# Designing a minibinder for a DUF1285 protein

The target is the DUF1285 domain-containing protein from Microvenator marinus.

Target sequence: MRKCAIDASDICLARGWSTRGRTLKEIDETLPEVVKNFLRKGAKLENITLHANGRWTHEGSPIENRNVAKAFHRHIDRTQGGTWVIHMAPYTYPIEVEDVGFFVERVSVDGNMLELDLLGETRLELDAAGLVFEEPDRLYIDLPNGYRARFLRSAYNTVMQYLDQDERGYVLDFGEKTYVLKPL

Starting binder sequence: PFRFRLLRFSEDDDEEEFQKVIRELINKSDDDEDFDEIEALIRLFAAQNSRAGPDRFRDLLRAVRRKKKR

This is the structural model for those sequences.
Amino acid sequence: MRKCAIDASDICLARGWSTRGRTLKEIDETLPEVVKNFLRKGAKLENITLHANGRWTHEGSPIENRNVAKAFHRHIDRTQGGTWVIHMAPYTYPIEVEDVGFFVERVSVDGNMLELDLLGETRLELDAAGLVFEEPDRLYIDLPNGYRARFLRSAYNTVMQYLDQDERGYVLDFGEKTYVLKPL
Amino acid sequence: PFRFRLLRFSEDDDEEEFQKVIRELINKSDDDEDFDEIEALIRLFAAQNSRAGPDRFRDLLRAVRRKKKR
Repeated sequence: MRKCAIDASDICLARGWSTRGRTLKEIDETLPEVVKNFLRKGAKLENITLHANGRWTHEGSPIENRNVAKAFHRHIDRTQGGTWVIHMAPYTYPIEVEDVGFFVERVSVDGNMLELDLLGETRLELDAAGLVFEEPDRLYIDLPNGYRARFLRSAYNTVMQYLDQDERGYVLDFGEKTYVLKPL
Repeated sequence: PFRFRLLRFSEDDDEEEFQKVIRELINKSDDDEDFDEIEALIRLFAAQNSRAGPDRFRDLLRAVRRKKKR
């Protein structure tokens, strides 16, 4: 990840996060009370990060156990206040998410349909109406639950075989149908 | 069928989900490095939830340690 996120091509001095001391982080009031109390006592969360490539780290170290990673993918959620969490009832643990919380690991052809396999072993049919392409090489799908998933490399390459472009923008040609992708 | 949970947390969700996940992880794991990561996961959640039934975390830690090999 880049170290300095310079806002609007300018030096960060207008934002204060590069020139001021620490500001106290606001606690997301929509978190469970036990979690808010933990944070109010000044306790520090260990960092769990979901990276843009779908991999997990704990305090900067890769989580190597594939079953732990799968469990995390199956239990990722977001609070009403916008905090990403791992929720395994009755417990909730705040995490960091670099891009999106969900990932398409594989796309396969099943007759006249494309099937998506997400990290965490969720399977669903590709609905081209949900596809979003962000140049130069990021492909997403808006899922039925309102979350966005990012296509990982193998899945991306599979979909790109059917992607084309015309006066309407990007289109997906598969089977006997053409689907127009949503503009960004 | 595809199912997602709502973003609102309900106190009457499956209250045993964490325990089920940990026990499944223990059952699927074979080597000491896997068990070390499961133990770290239990401790991660225990530290945040010091008031939650303290014996549950202790029982889970005991279960992981029984599975670790020398």

All structures and binding outcomes here are computed predictions, not experimental measurements.

## The helical face and the target loop at N65

With E37W, F45E and R56Q in place, the binder is predicted to fall far behind the starting design, which serves as the reference until a variant beats it. In the reference, binder E37 on helix 2 hydrogen-bonds to the backbone of target E64 and N65. Binder F45 lies against target Y91 and Y93, while binder R56 only grazes the former. The variant has no reliable pose. Tryptophan cannot accept those hydrogen bonds and glutamate is a poor partner for aromatic rings, so either could be responsible.

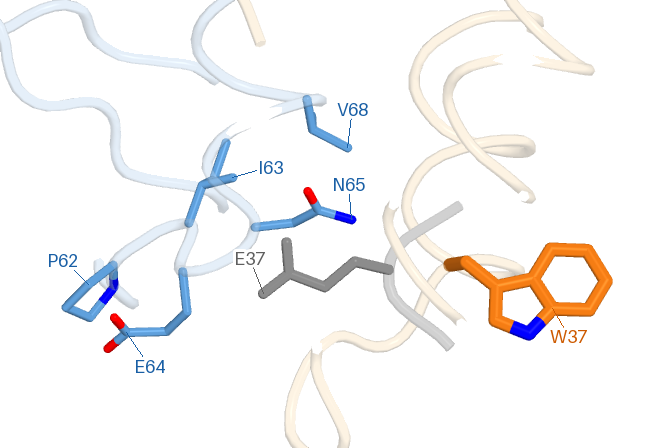
E37W laid onto the reference pose near target I63, E64 and N65, with the old side chain in gray, the new one in orange and target residues in blue. Here and below, any dashes link polar atoms that lie close in one sampled model; some don't hold up in repeat predictions, and the text doesn't count them.

A single mutation is made to the binder: L41N. The predicted outcome for binding is a steep decline. Binder L41, a turn along helix 2 from E37, rests against target F72, and with asparagine there the complex cannot be modelled with any certainty. An amide probably pays too much for giving up its water in this hydrophobic spot.

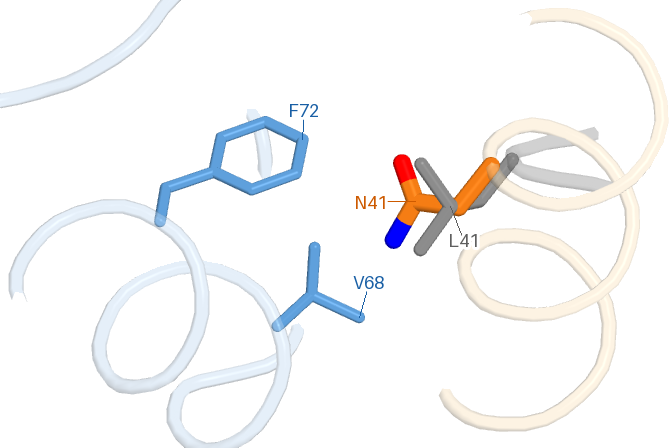
L41N laid onto the reference pose, beside target V68 and F72.

With E15I, E16T and V21N, the predicted affinity falls. In the loop before helix 1, binder I15 loses the glutamate's faint contact with target A89 and P90, while binder T16 settles against that proline. On helix 1, N21 keeps the valine's contact with target M88 and adds a hydrogen bond to target H75. Placing a polar group against methionine may cost more than the bond returns, though the loop mutations could also contribute.

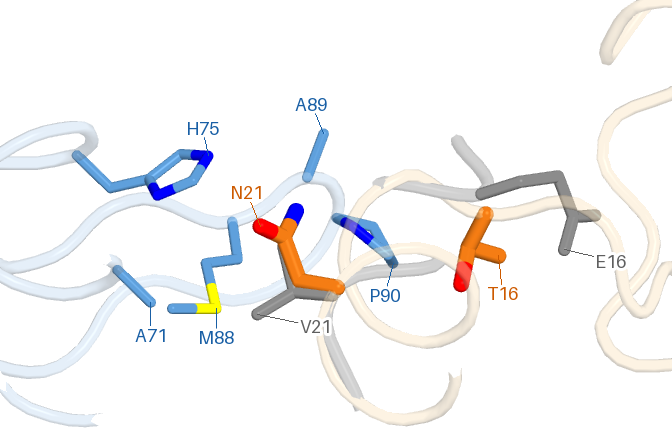
V21N and E16T, with target H75, M88, A89 and P90.

Carrying D34E, the binder is expected to outbind the reference. The aspartate on binder helix 2 already touches target N65. Glutamate keeps that contact and adds a backbone-mediated hydrogen bond, and binder S29 gains a hydrogen bond to the same asparagine. The charge is unchanged, so the longer side chain may simply let this end of the helix sit better against the target loop. D34E is carried forward in the new reference.

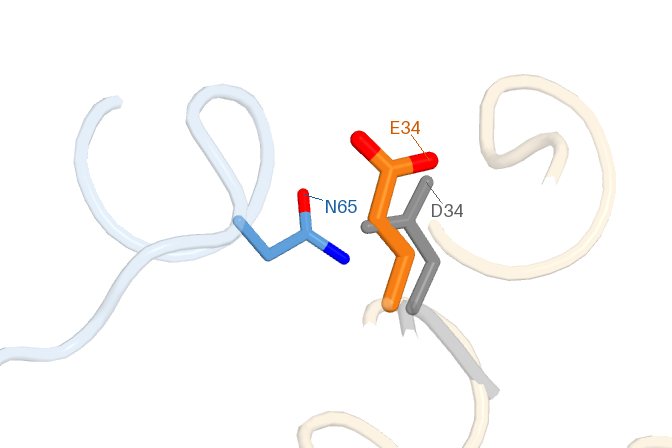
D34E beside target N65.

The next variant combines F18Y, L25P and N49Q. The computed result is a large loss of binding. In the reference, binder F18 sits against target M88 and Y91, binder L25 against target N67 and V68, and binder N49 against target Y91. No dependable pose emerges for the variant. Proline is a natural suspect because it interrupts backbone hydrogen bonding within helix 1, but its effect cannot be separated from the added hydroxyl at position 18 or the longer amide at 49.

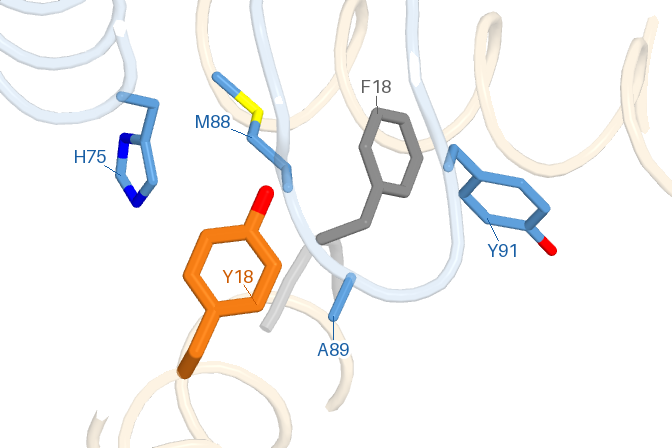
F18Y laid onto the reference pose, among target H75, M88, A89 and Y91.

With F4T, E37V and F45M, the modelled affinity drops sharply, and the binder's placement becomes uncertain. Binder F4 had reached from the N-terminal loop to target L118, T122 and N145. Valine cannot reproduce the hydrogen bonds from binder E37 to the target backbone, and methionine lacks the ring that binder F45 offers to target Y91 and Y93. Replacing E37 and F45 together has again gone badly, which suggests that at least one of them matters.

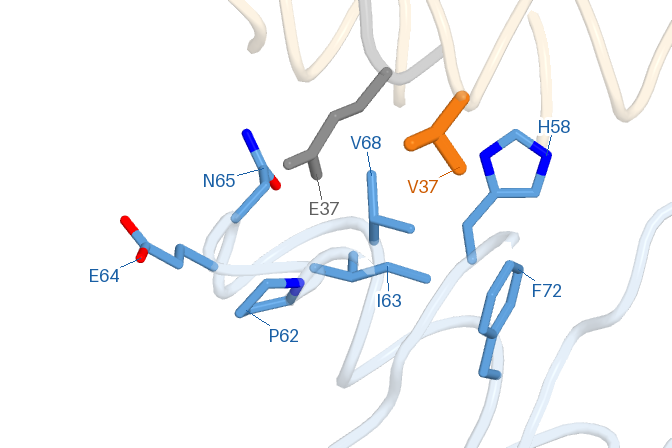
E37V near target I63, E64, N65 and V68.

## The target surface around F38, Y91 and Y93

With F9L, D13G and Q48I in place, the binder appears in the prediction to match the reference. Binder F9 had touched target P32, T79, H87 and T92, of which leucine keeps only H87. Binder G13 gives up a marginal contact with target H87 and A89. On binder helix 2, isoleucine meets target V35, F38 and Y93 just as glutamine did, and binder F45 picks up target I86. The mutations may each be neutral or may offset one another, and the reference stays as it is.

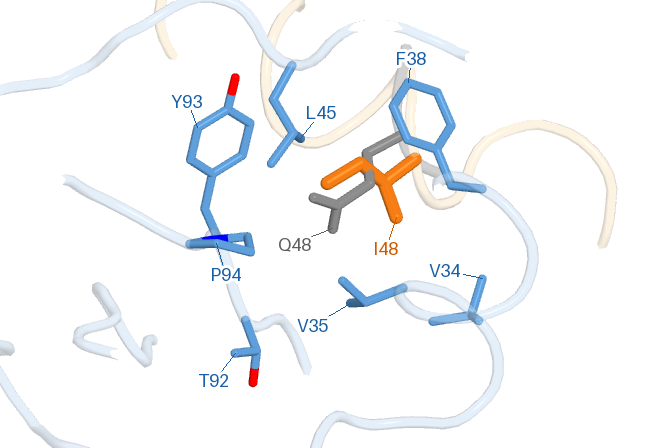
Q48I among target V34, V35, F38 and Y93.

The binder receives D13K, V21F and N49I. The outcome for predicted binding is a severe decline, with no trustworthy pose to inspect. Binder D13 is peripheral, whereas V21 and N49 lie directly against the target, at M88 and Y91 respectively. Phenylalanine may be too large for the valine's space, or branched isoleucine may fit poorly beside the tyrosine, but neither idea is tested alone.

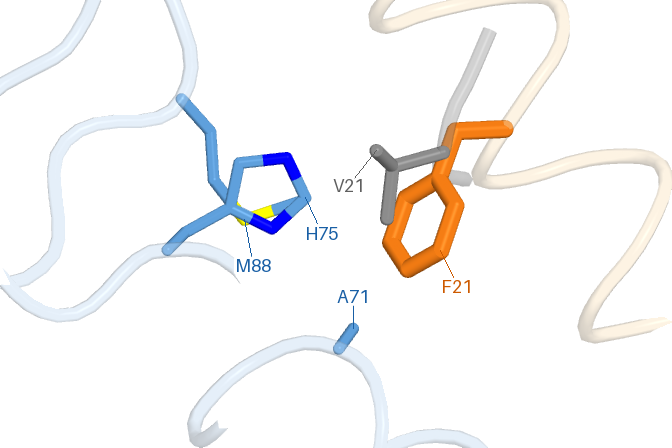
V21F with target A71, H75 and M88.

With F4L, Q48I and G53D, the predicted affinity rises. Binder L4 retains target N145 but lets go of target L118 and T122. Binder I48 covers target V35, F38 and Y93 and now reaches V34 too, a nonpolar patch that plausibly suits isoleucine. In the loop after helix 2, where glycine had no lasting contact, binder D53 lies against target Y91 and hydrogen-bonds to it. Nearby, binder L44, A47 and R56 gain contacts with target H58, F38 and Y91, respectively.

Q48I was also part of a variant that made no difference, so the new bond from binder D53 is an attractive explanation, although no mutation is isolated here. All three join D34E in the new reference.

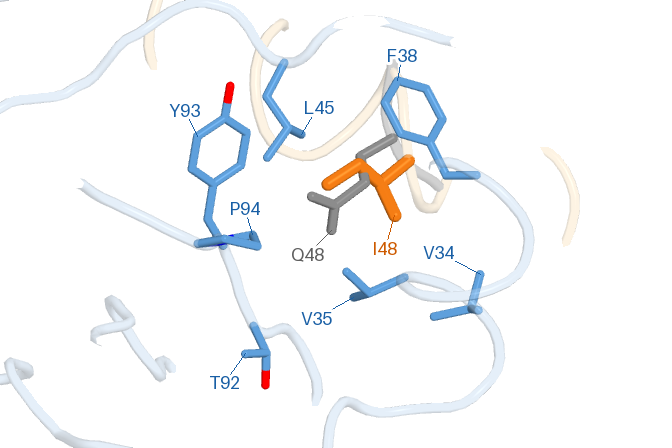
Q48I with target V34, V35, F38 and Y93.

## The binder's N-terminal loop

With E11D alone, the binder is predicted to underperform the reference. Neither acid at this loop position holds a contact with the target. Elsewhere, binder A47 and I48 lose target F38 and V34, respectively, and binder E17 bonds to the backbone of target A89 through its side chain instead of its own backbone. Binder R43 gains a salt bridge with target E46, and binder F45 meets target I86. These scattered changes do not clearly explain the decline.

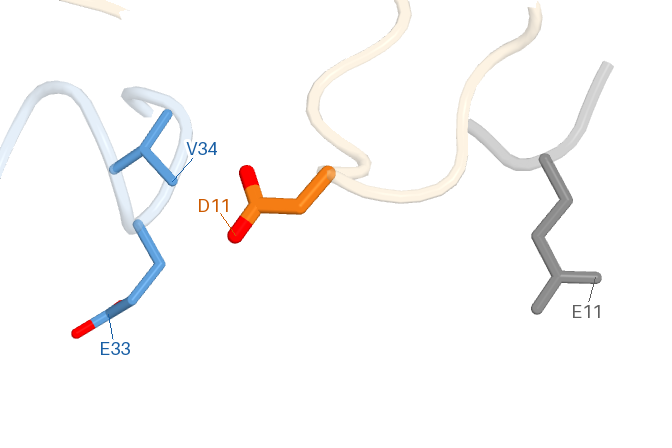
E11D, with the reference binder laid onto the variant's pose and target E33 and V34 drawn.

Three mutations are made in the binder's loop: L7H, E11D and D13E. Computed binding is essentially unchanged. Binder L7 had a backbone hydrogen bond with target D77 and leaned on target T79 and H87, whereas histidine only skims target R74, H75 and D77. Binder D11 remains out of contact. Binder E13, longer than the aspartate it replaces, hydrogen-bonds to target H87 and touches target A89, which may compensate for the other mutations. The variant is not adopted.

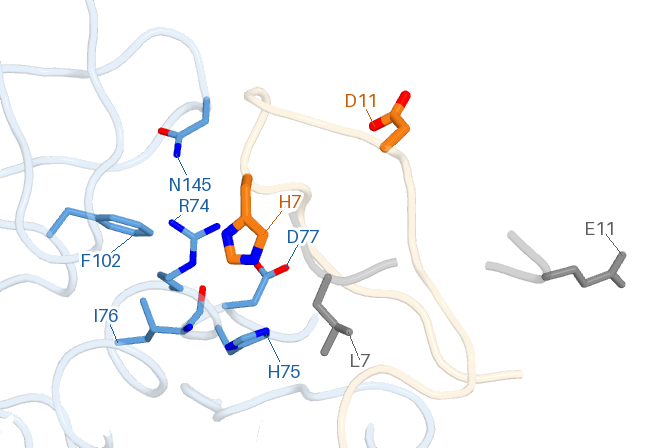
L7H and E11D, with the reference binder laid onto the variant's pose and target R74, H75 and D77 drawn.

With L7H by itself, the expected affinity falls. The histidine finds no stable partner and the pose shifts. Binder D53 loses its hydrogen bond to target Y91 and binder A47 leaves target F38, although new contacts form with target P90 and I86. Leucine probably helps fasten the loop to the target's strands. The result is consistent with D13E having offset a cost in the previous variant.

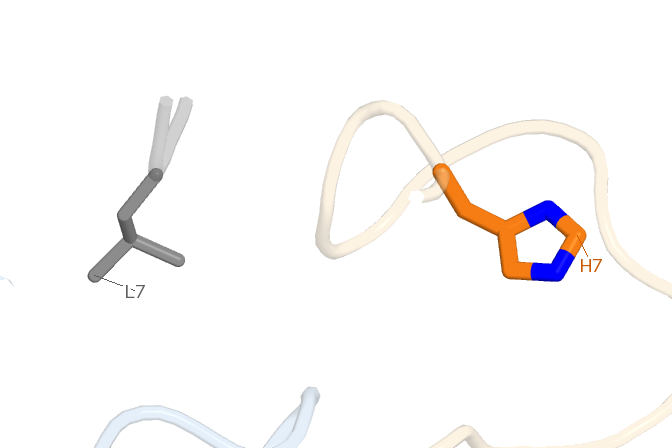
L7H, with the reference binder laid onto the variant's pose and no target residue near enough to draw.

Bearing F9L, E15A and R23K, the binder is modelled as binding about as well as the reference, which is retained. Binder F9 touches only target T30 in the current reference, and leucine loses that contact. Binder A15 brushes target A89 and P90 as glutamate did, and neither basic residue at binder position 23 engages the target. These side chains seem to contribute little.

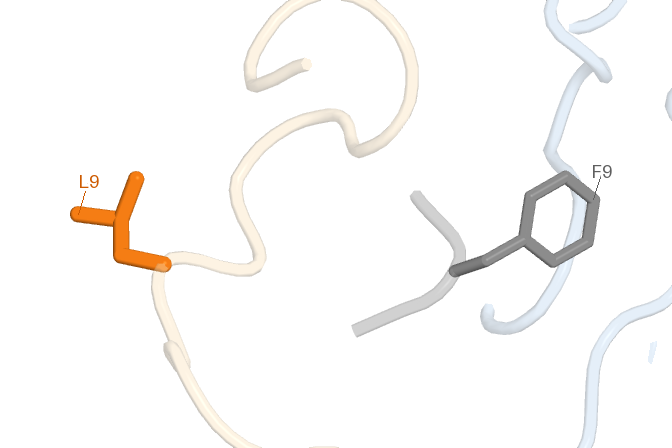
F9L, with the reference binder laid onto the variant's pose and no target residue within drawing range.

## Helix 3 and the target surface from H75 to Y91

The binder takes on V21E, A47Y and F57L. The predicted outcome is much weaker binding. Binder E21 trades the valine's contact with target M88 for a salt bridge to target R74 and a hydrogen bond to target H75, while binder E17 loses its own bond to that histidine. Binder Y47 touches target F38, as alanine did, and L57 on helix 3 no longer reaches target Y91. The new polar bonds may be poor compensation for the lost nonpolar contacts, though the bulk of the new tyrosine could also play a part.

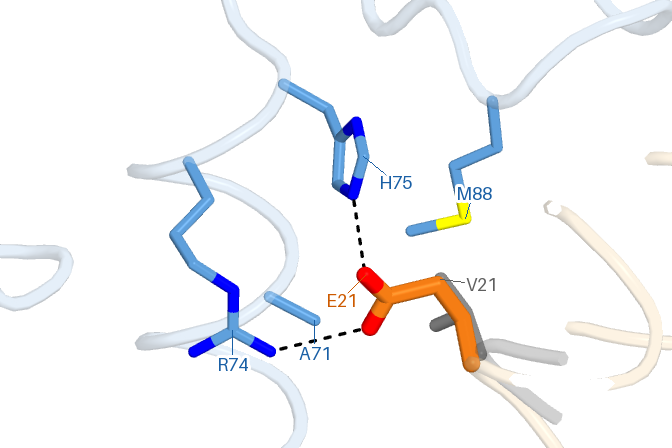
V21E among target A71, R74, H75 and M88.

With A63R, the computed affinity decreases. This position on binder helix 3 has no persistent target contact before or after. Even so, binder D53 loses its hydrogen bond to target Y91, binder R56 no longer rests on that ring, and binder A47 leaves target F38. Binder E33 comes close to the like-charged target E64, while binder R43 pairs with target E46. Loosening around the tyrosine may account for the result, but how arginine causes it is unclear.

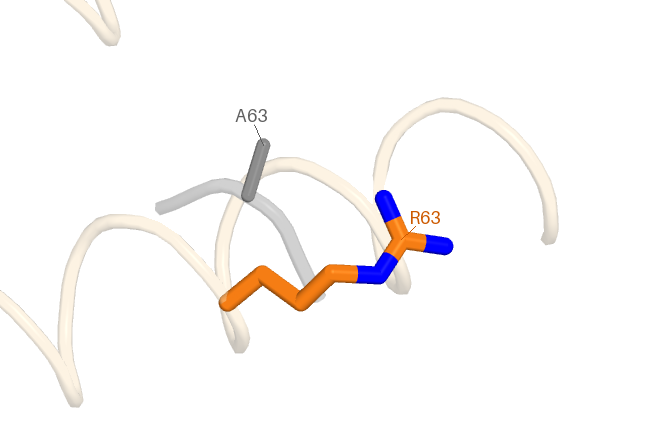
A63R, with the reference binder laid onto the variant's pose and no target residue close enough to show.

With E11D, D55E and R65E in place, the binder is predicted to trail the reference by a wide margin. None of these positions holds on to the target in either design, yet the pose shifts and binder A47 parts from target F38. E11D is unfavorable alone, and the charge reversal at binder position 65 might disturb helix 3, but the contacts do not explain a loss this large.

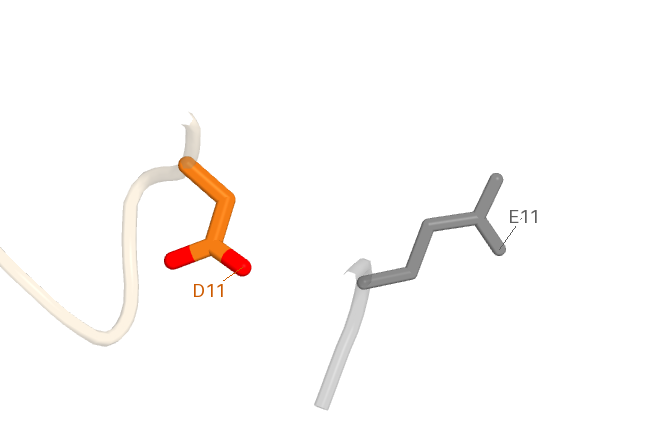
E11D, with the reference binder laid onto the variant's pose and no target residue near enough to draw.

The mutations D13V, N49L and R56N are made together. The result for modelled binding is a large decline. Binder V13 makes firmer contact with target A89, and binder L49 adds target V34 while staying against target Y91. However, the short N56 loses both the hydrogen bond and the close contact that binder R56 had with that tyrosine. Binder D53 also loses its bond there, and binder E37 and A47 separate from target I63 and F38, respectively. The added hydrophobic contacts apparently fail to replace the polar network around target Y91, though no single mutation can be blamed.

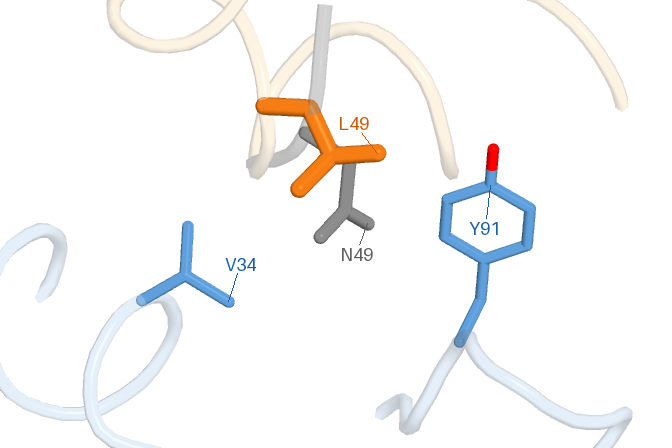
N49L beside target V34 and Y91.

## The whole interface

The best design carries F4L, D34E, Q48I and G53D. It is predicted to bind far better than the starting design, and its interface is modelled with confidence.

Final binder sequence: PFRLRLLRFSEDDDEEEFQKVIRELINKSDDDEEFDEIEALIRLFAAINSRADPDRFRDLLRAVRRKKKR

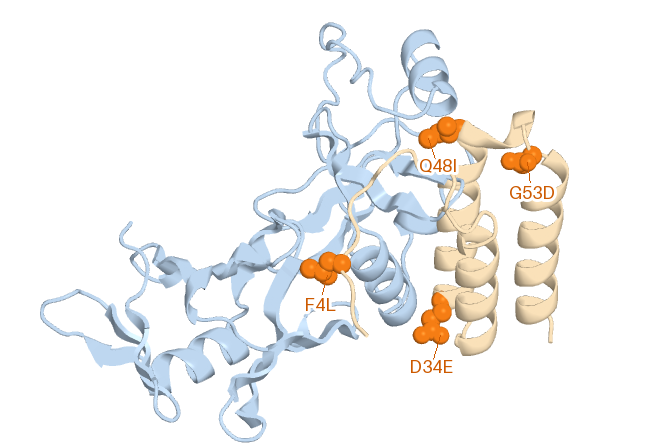
The whole final complex, with the target in pale blue, the binder in pale orange and the side chains that differ from the start as orange spheres.

The predictions favor a helix 2 that is polar at one end and hydrophobic along the rest of its contact face. At the polar end, binder E37 bonds to the backbone of target E64 and N65, supported by binder S29 and by glutamate rather than aspartate at position 34. Further along, binder L41 meets target F72, binder L44 and F45 meet target Y93, and binder A47 and I48 cover target F38. The evidence is most direct for binder E34 and L41, since those positions were mutated alone.

Target Y91 appears to want both aromatic neighbors, supplied by binder F18, F45 and F57, and hydrogen-bond partners, supplied by binder D53 and R56. On helix 1, the predictions favor a small nonpolar V21 against target M88, with binder E17 bonding to target H75. These preferences rest on combined mutations and modelled contacts, so they are less certain. In the binder's N-terminal loop, leucine is favored over histidine at position 7, while position 9 seems tolerant.

The predictions argue against a polar residue at binder position 41 and, more tentatively, against polar or bulky residues at 21, proline within helix 1, and replacing E37 and F45 together. Extra hydrogen bonds or salt bridges do not guarantee a gain. Nor are positions outside the interface automatically safe to mutate, since E11D and A63R each lower predicted binding without holding any contact with the target.